Client: The target is methyltransferase-like protein 27: MTKFKQSNTAKYLTSIYSVSTPTECASIYDSWSESYDVDVVQGNVEYVAPRATALRAKTEGGNMTGSILDAGCGTGLVGVALAQYGAKNIDGIDLSSGMLNEARKTGVYRDLSIVDMSKQIDKADESYDVITCCGTFTPGHVGPDPGIKELVRLAKKGGVIVATITDVIFDTGGYRAEIERLASDGLITIVATAKEPYRVGSNTLAHMVVLRRSNLAIGH

The starting minibinder is: HHHGRDDDDDDEAEREFRIMFRIIMPALFHLLDEMRAFIRRHGGDDEEHSRQYRELRREVDELERADRDPEEFRRRFAEVMELVERYFFED

Where do they meet?

Consultant: The binder's first helix lies against a nonpolar patch around target Leu13, Ile16 and Tyr29, and reaches the charged target residues Glu46 and Arg199. Its second helix touches target Phe4 and Pro139, and its third covers target Ala10 and Tyr17. All structures and binding outcomes here are computed predictions, not measurements.

Client: What does F77L do? Binder Phe77, in the third helix, rests on target Tyr17.

Consultant: Predicted affinity is essentially unchanged, so the starting design stays. Leucine still reaches target Tyr17, suggesting that this contact needs no aromatic ring.

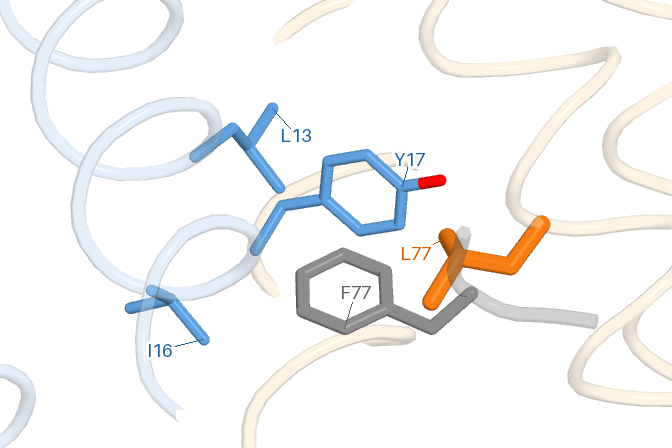
F77L beside target Leu13, Ile16 and Tyr17, with the old side chain gray, the new one orange and target residues blue. In every panel, a dashed line is a polar contact in that particular model; only those that persist from model to model count as bonds in the text.

Client: And Y53L+D67W+F88Y? Tyr53 grazes target Ser202, loop residue Asp67 meets target Pro139 and Gly140, and Phe88 covers target Phe4, Ser7 and Ala10.

Consultant: Computed binding holds level, and nothing is kept. Leu53 has no stable contact, Trp67 trades a backbone hydrogen bond for packing on target Ile169 and Gly173, and Tyr88 adds target Lys5. Gains and losses may cancel.

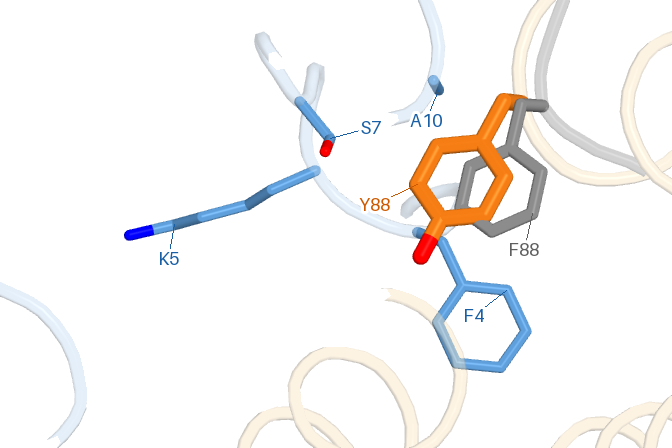
F88Y with target Phe4, Lys5, Ser7 and Ala10.

Client: What about A27M+R36Y+D67W+Y87F? Ala27 touches target Leu13, Arg36 and Asp67 hydrogen-bond to the target backbone at Gly201 and Gly140, and Tyr87 brushes target Phe4.

Consultant: Predicted affinity increases, making this the best design so far. Met27 reaches from the first helix to target Tyr12, Leu13, Ile16, Tyr29 and Trp32. Binder Tyr36 rests on target Gly201, Trp67 covers target Pro139 and Ile169, and Phe87 forms a backbone hydrogen bond with target Phe4. Flexible methionine plausibly fills a pocket that alanine cannot, though its contribution is not isolated.

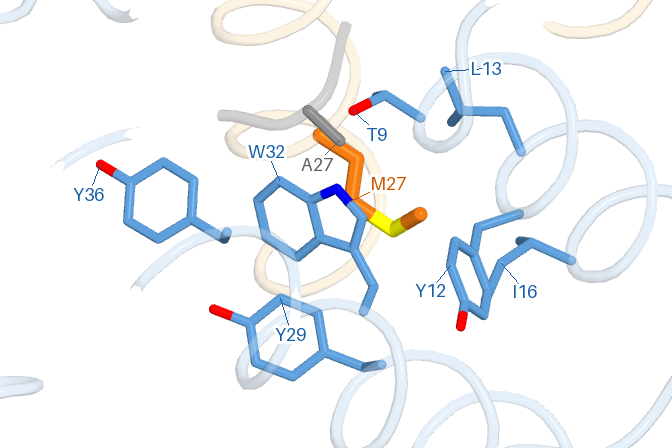
A27M among target Tyr12, Leu13, Ile16, Tyr29 and Trp32.

Client: How does D61H fare? Asp61, in the second helix, has no lasting target contact.

Consultant: It is favored by the calculation and carried forward. His61 hydrogen-bonds to the backbone of target Ser202 and lies against target Thr204. Neighboring binder residues also gain contacts there, so histidine probably helps seat this target loop.

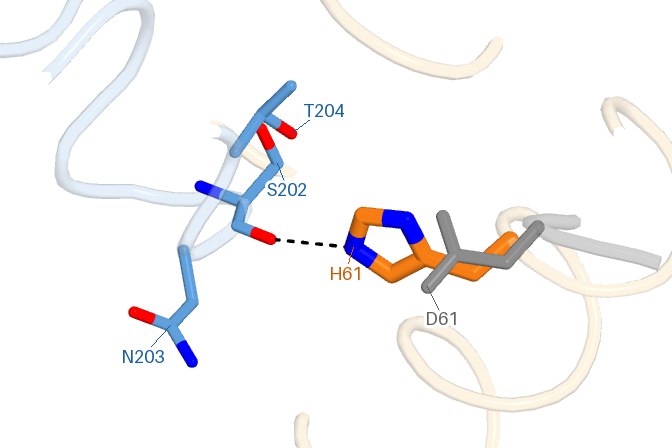
D61H near target Ser202, Asn203 and Thr204.

Client: Consider I23L+L31F+E64A+D91A. Ile23 meets target Cys25, Ala26 and Tyr29, and Leu31 meets target Thr9, Ala10 and Leu13. Glu64 touches target Val168, while Asp91 skims target Lys3.

Consultant: That is a large predicted loss, so it is dropped. Leu23 adds target Met99, Phe31 adds target Phe4, and Ala64 moves to target Pro139. The binder shifts and Met27 leaves target Ile16, suggesting that the new shapes disturb the fit.

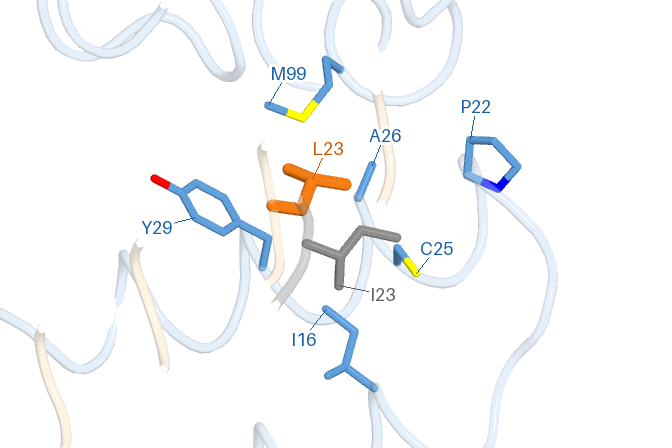
I23L with target Cys25, Ala26, Tyr29 and Met99.

Client: And D46L+E64D+F87L? Loop residue Asp46 touches target Met1, Glu64 lies on target Val168, and Phe87 grazes target Phe4.

Consultant: Computed binding goes down sharply. Leu46 loses its contact, Leu87 remains peripheral, and Asp64 turns to target Pro139 and the Gly140 backbone. The shorter acid may draw the second helix out of place.

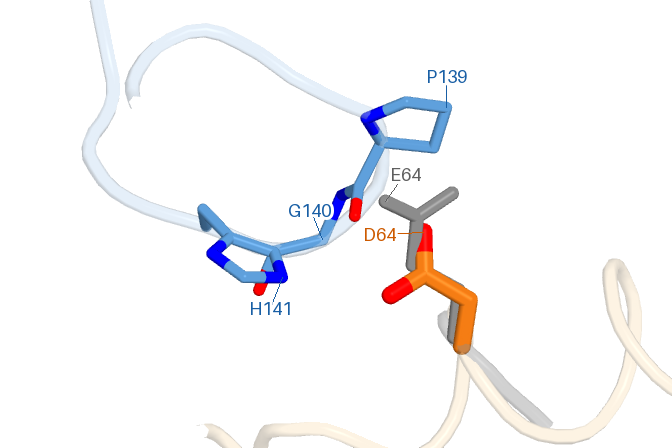
E64D near target Pro139, Gly140 and His141, with the old binder laid onto the new pose.

Client: What of L32T+Q52V+E64L? The original residues touch target Ser202, Phe4 and Val168, respectively.

Consultant: The predicted effect is strongly negative. Leu64 keeps target Val168 and adds Pro139, but Thr32 only skims target Thr204 and Val52 disengages. The smaller side chains at 32 and 52 may leave gaps.

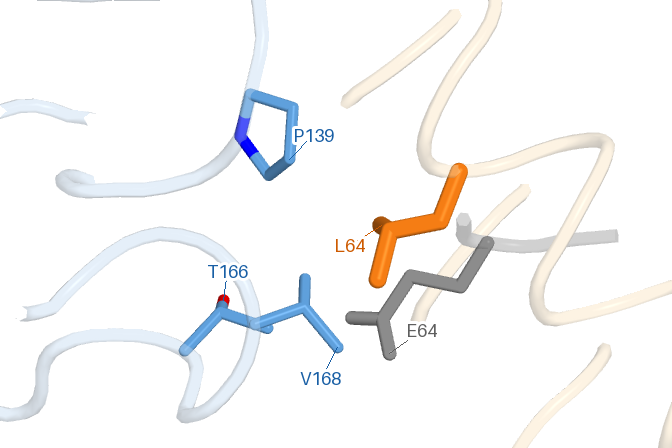
E64L beside target Pro139, Thr166 and Val168.

Client: Does R68N matter? Loop residue Arg68 hydrogen-bonds to the backbone of target Thr172.

Consultant: The prediction hardly moves, and arginine stays. Asn68 makes no steady contact, so that bond seems to contribute little.

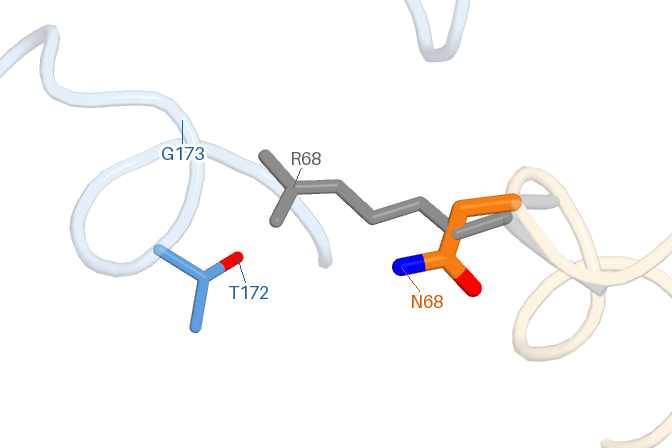
R68N near target Thr172 and Gly173.

Client: How about F21M+H30F? Phe21 sits on target Pro139, and His30 on target Thr9, Trp32 and Tyr36.

Consultant: Predicted affinity decreases. Met21 keeps its partner and Phe30 adds target Val45, Tyr47 and Arg199, but binder contacts with target Ile16 and Ser202 are lost elsewhere. A larger, nonpolar ring at 30 may gain local packing at its neighbors' expense.

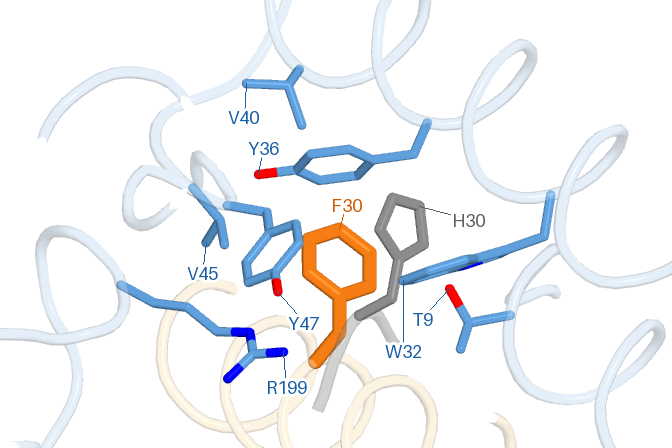
H30F among target Thr9, Trp32, Tyr36, Val45, Tyr47 and Arg199.

Client: And F21W+F38D+R40H+W67Y? Phe21 touches target Pro139, Phe38 touches target Phe4, Arg40 pairs with target Glu46, and Trp67 covers target Pro139 and Ile169.

Consultant: This variant is disfavored by the calculation. Trp21 adds a hydrogen bond to the target Pro139 backbone, and Asp38 and Tyr67 keep their partners. His40 gives up the salt bridge, which is one plausible cost.

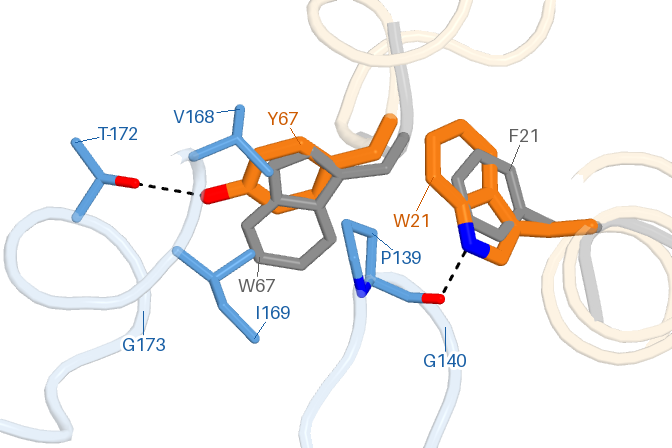
W67Y and F21W with target Pro139, Gly140 and Ile169.

Client: What happens with F38E+H49K? Both original residues lie against target Phe4, and His49 also touches target Lys3 and bonds to the target Thr2 backbone.

Consultant: Computed binding goes up, and both mutations join the best design so far. Each retains target Phe4, and Glu38 hydrogen-bonds to the target Lys5 backbone. Binder Asp33 also gains a bond to target Asn44. Long, charged side chains may suit this edge, packing with their stems while their tips stay hydrated.

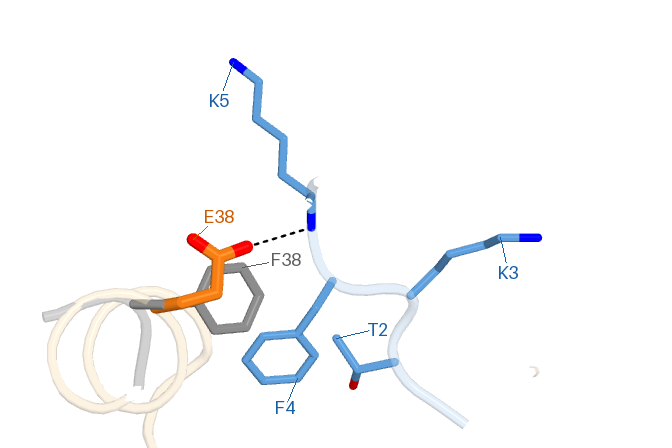
F38E beside target Thr2, Lys3, Phe4 and Lys5.

Client: And L32R+W67H+F87V? Leu32 meets target Ser202, Trp67 meets target Pro139 and Ile169, and Phe87 meets target Phe4.

Consultant: Predicted affinity decreases steeply. Val87 keeps its contact, but Arg32 scarcely reaches the target, His67 exchanges target Ile169 for Gly140, and the binder shifts. Charge at 32 or a smaller ring at 67 could be responsible.

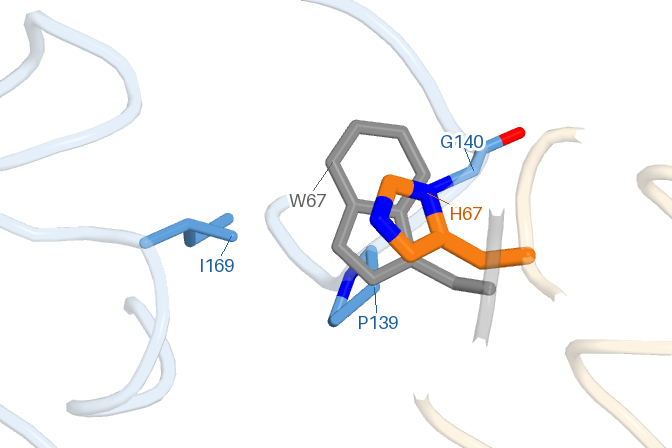
W67H with target Pro139, Gly140 and Ile169.

Client: What about H42E+F88Y? His42 touches target Thr2, and Phe88 touches target Ser7 and Ala10.

Consultant: The pair gives a predicted loss. Glu42 forms a salt bridge with target Lys5, and Tyr88 adds target Phe4 and Lys5. However, binder Arg40 loses target Glu46 and Phe87 loses target Phe4, perhaps a poor exchange.

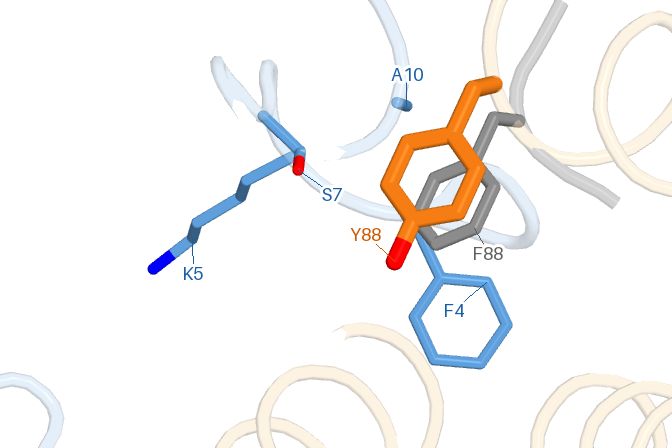
F88Y near target Phe4, Lys5, Ser7 and Ala10.

Client: How does F29Q+D33E do? Phe29 lies on target Arg199, while Asp33 pairs with that arginine and hydrogen-bonds to target Asn44.

Consultant: Its predicted effect is negative. Gln29 merely brushes target Ser202, and Glu33 moves to target Gly201, losing both polar links. Keeping the charge is apparently insufficient when reach and neighboring packing change.

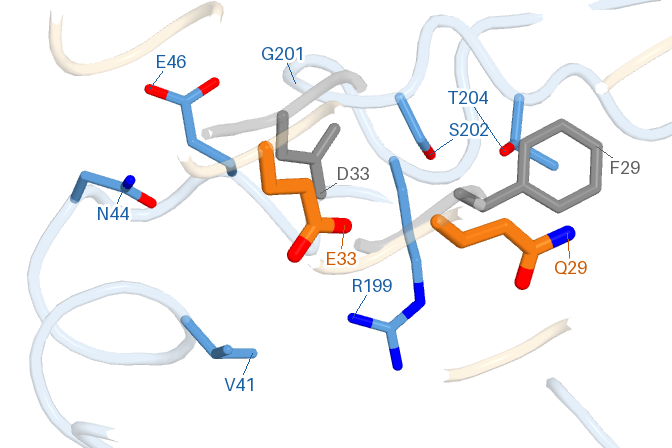
D33E and F29Q with target Asn44, Glu46, Arg199, Gly201 and Ser202.

Client: And F29D+F77V? These phenylalanines rest on target Arg199 and Tyr17, respectively.

Consultant: The calculation strongly disfavors it. Both replacements keep their partners, but binder Asp33 loses target Asn44. Since leucine is tolerated at 77, Asp29 is the likelier cause, perhaps by crowding negative charge beside Asp33, though valine could contribute.

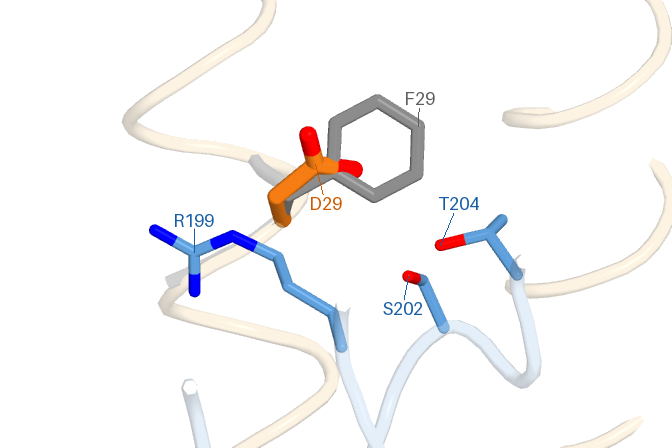
F29D beside target Arg199, Ser202 and Thr204.

Client: Consider R22P+I23M+F29D+Y36R. Arg22 meets target Gly140 and His141, and Ile23 meets target Cys25, Ala26 and Tyr29. Phe29 touches target Arg199, and binder Tyr36 touches target Glu46 and Gly201.

Consultant: Computed binding goes far down. Pro22 retains only target His141, Met23 and Asp29 keep their partners, and Arg36 bonds to the target Gly201 backbone. Binder Asp33 again loses target Asn44. Proline may distort the first helix, compounding any cost of Asp29.

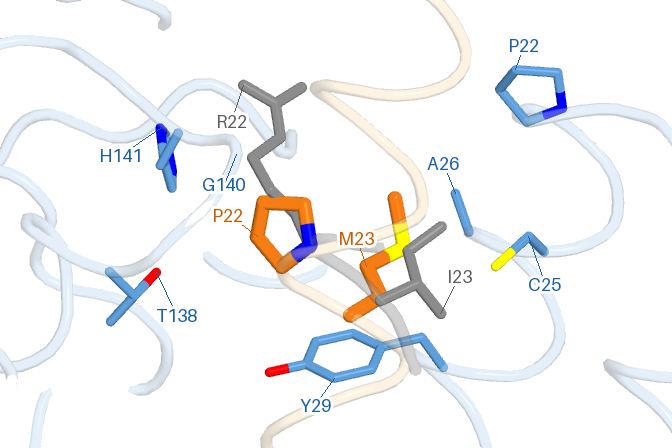
I23M and R22P with target Cys25, Ala26, Tyr29, Gly140 and His141.

Client: What of R22N+H30N+L31N+F88Q? Arg22 touches target Gly140 and His141, and His30 touches target Thr9 and Trp32. Leu31 and Phe88 together cover target Ser7, Thr9, Ala10 and Leu13.

Consultant: There is a predicted loss. The asparagines all form hydrogen bonds, but Asn31 stops packing on target Thr9 and Ala10, and Gln88 makes only glancing contacts. The new bonds probably fail to repay the lost nonpolar packing.

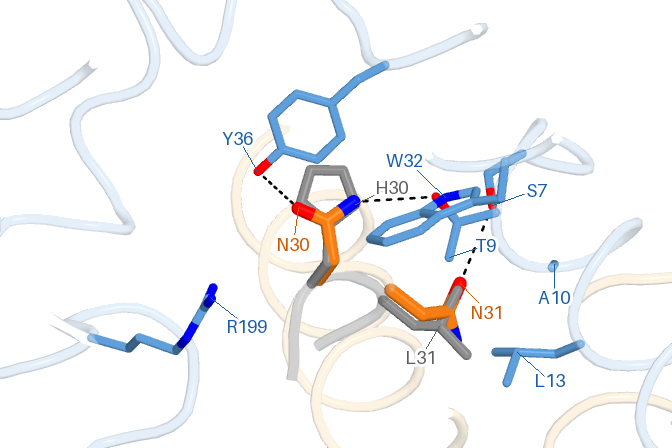
H30N and L31N among target Ser7, Thr9, Leu13, Trp32 and Tyr36.

Client: And D7G+P26D+F88Y? Neither Asp7, in the opening loop, nor Pro26, in the first helix, steadily contacts the target. Phe88 rests on target Ser7 and Ala10.

Consultant: This is a predicted gain, and the mutations are kept. Gly7 stays clear, Tyr88 keeps the same partners, and Asp26 hydrogen-bonds to target Tyr29. F88Y also appears in neutral and disfavored variants, so the likelier explanation is the new bond or the removal of a helical proline, although neither is isolated.

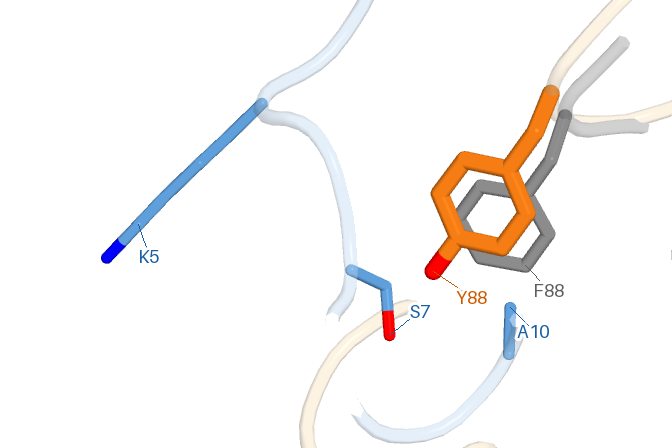
F88Y with target Lys5, Ser7 and Ala10.

Client: Which design comes out best overall?

Consultant: The one carrying D7G+P26D+A27M+R36Y+F38E+H49K+D61H+D67W+Y87F+F88Y. Its predicted binding is far better than the starting design's, and its interface is confidently modelled: HHHGRDGDDDDEAEREFRIMFRIIMDMLFHLLDEMYAEIRRHGGDDEEKSRQYRELRREVHELERAWRDPEEFRRRFAEVMELVERFYFED

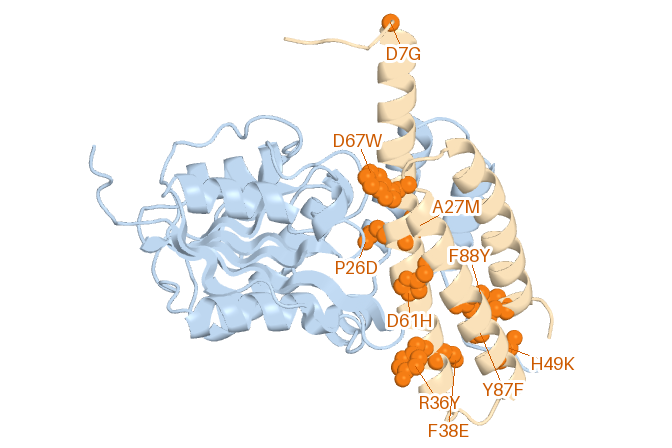
The final complex, with the target pale blue, the binder pale orange and side chains that differ from the start as orange spheres.

Client: So what does this target want from a binder?

Consultant: The predictions favor a first helix that presents nonpolar Ile23, Met27 and Leu31 to the patch around target Leu13 and Tyr29, with Phe29 against target Arg199. Around these, they favor well-placed polar partners: Asp26 for target Tyr29, Asp33 for target Asn44 and Arg199, and Arg40 for target Glu46. Farther out, His61 bonds to the target Ser202 backbone, and the broad ring of Trp67 covers target Pro139 and Ile169. Binder positions 68 and 77 tolerate the single changes tried.

They disfavor variants that replace binder Phe29, Leu32 or Glu64, put proline at 22, or trade nonpolar packing for hydrogen bonds. Most of this evidence comes from combined mutations, and only His61 has a predicted benefit shown on its own.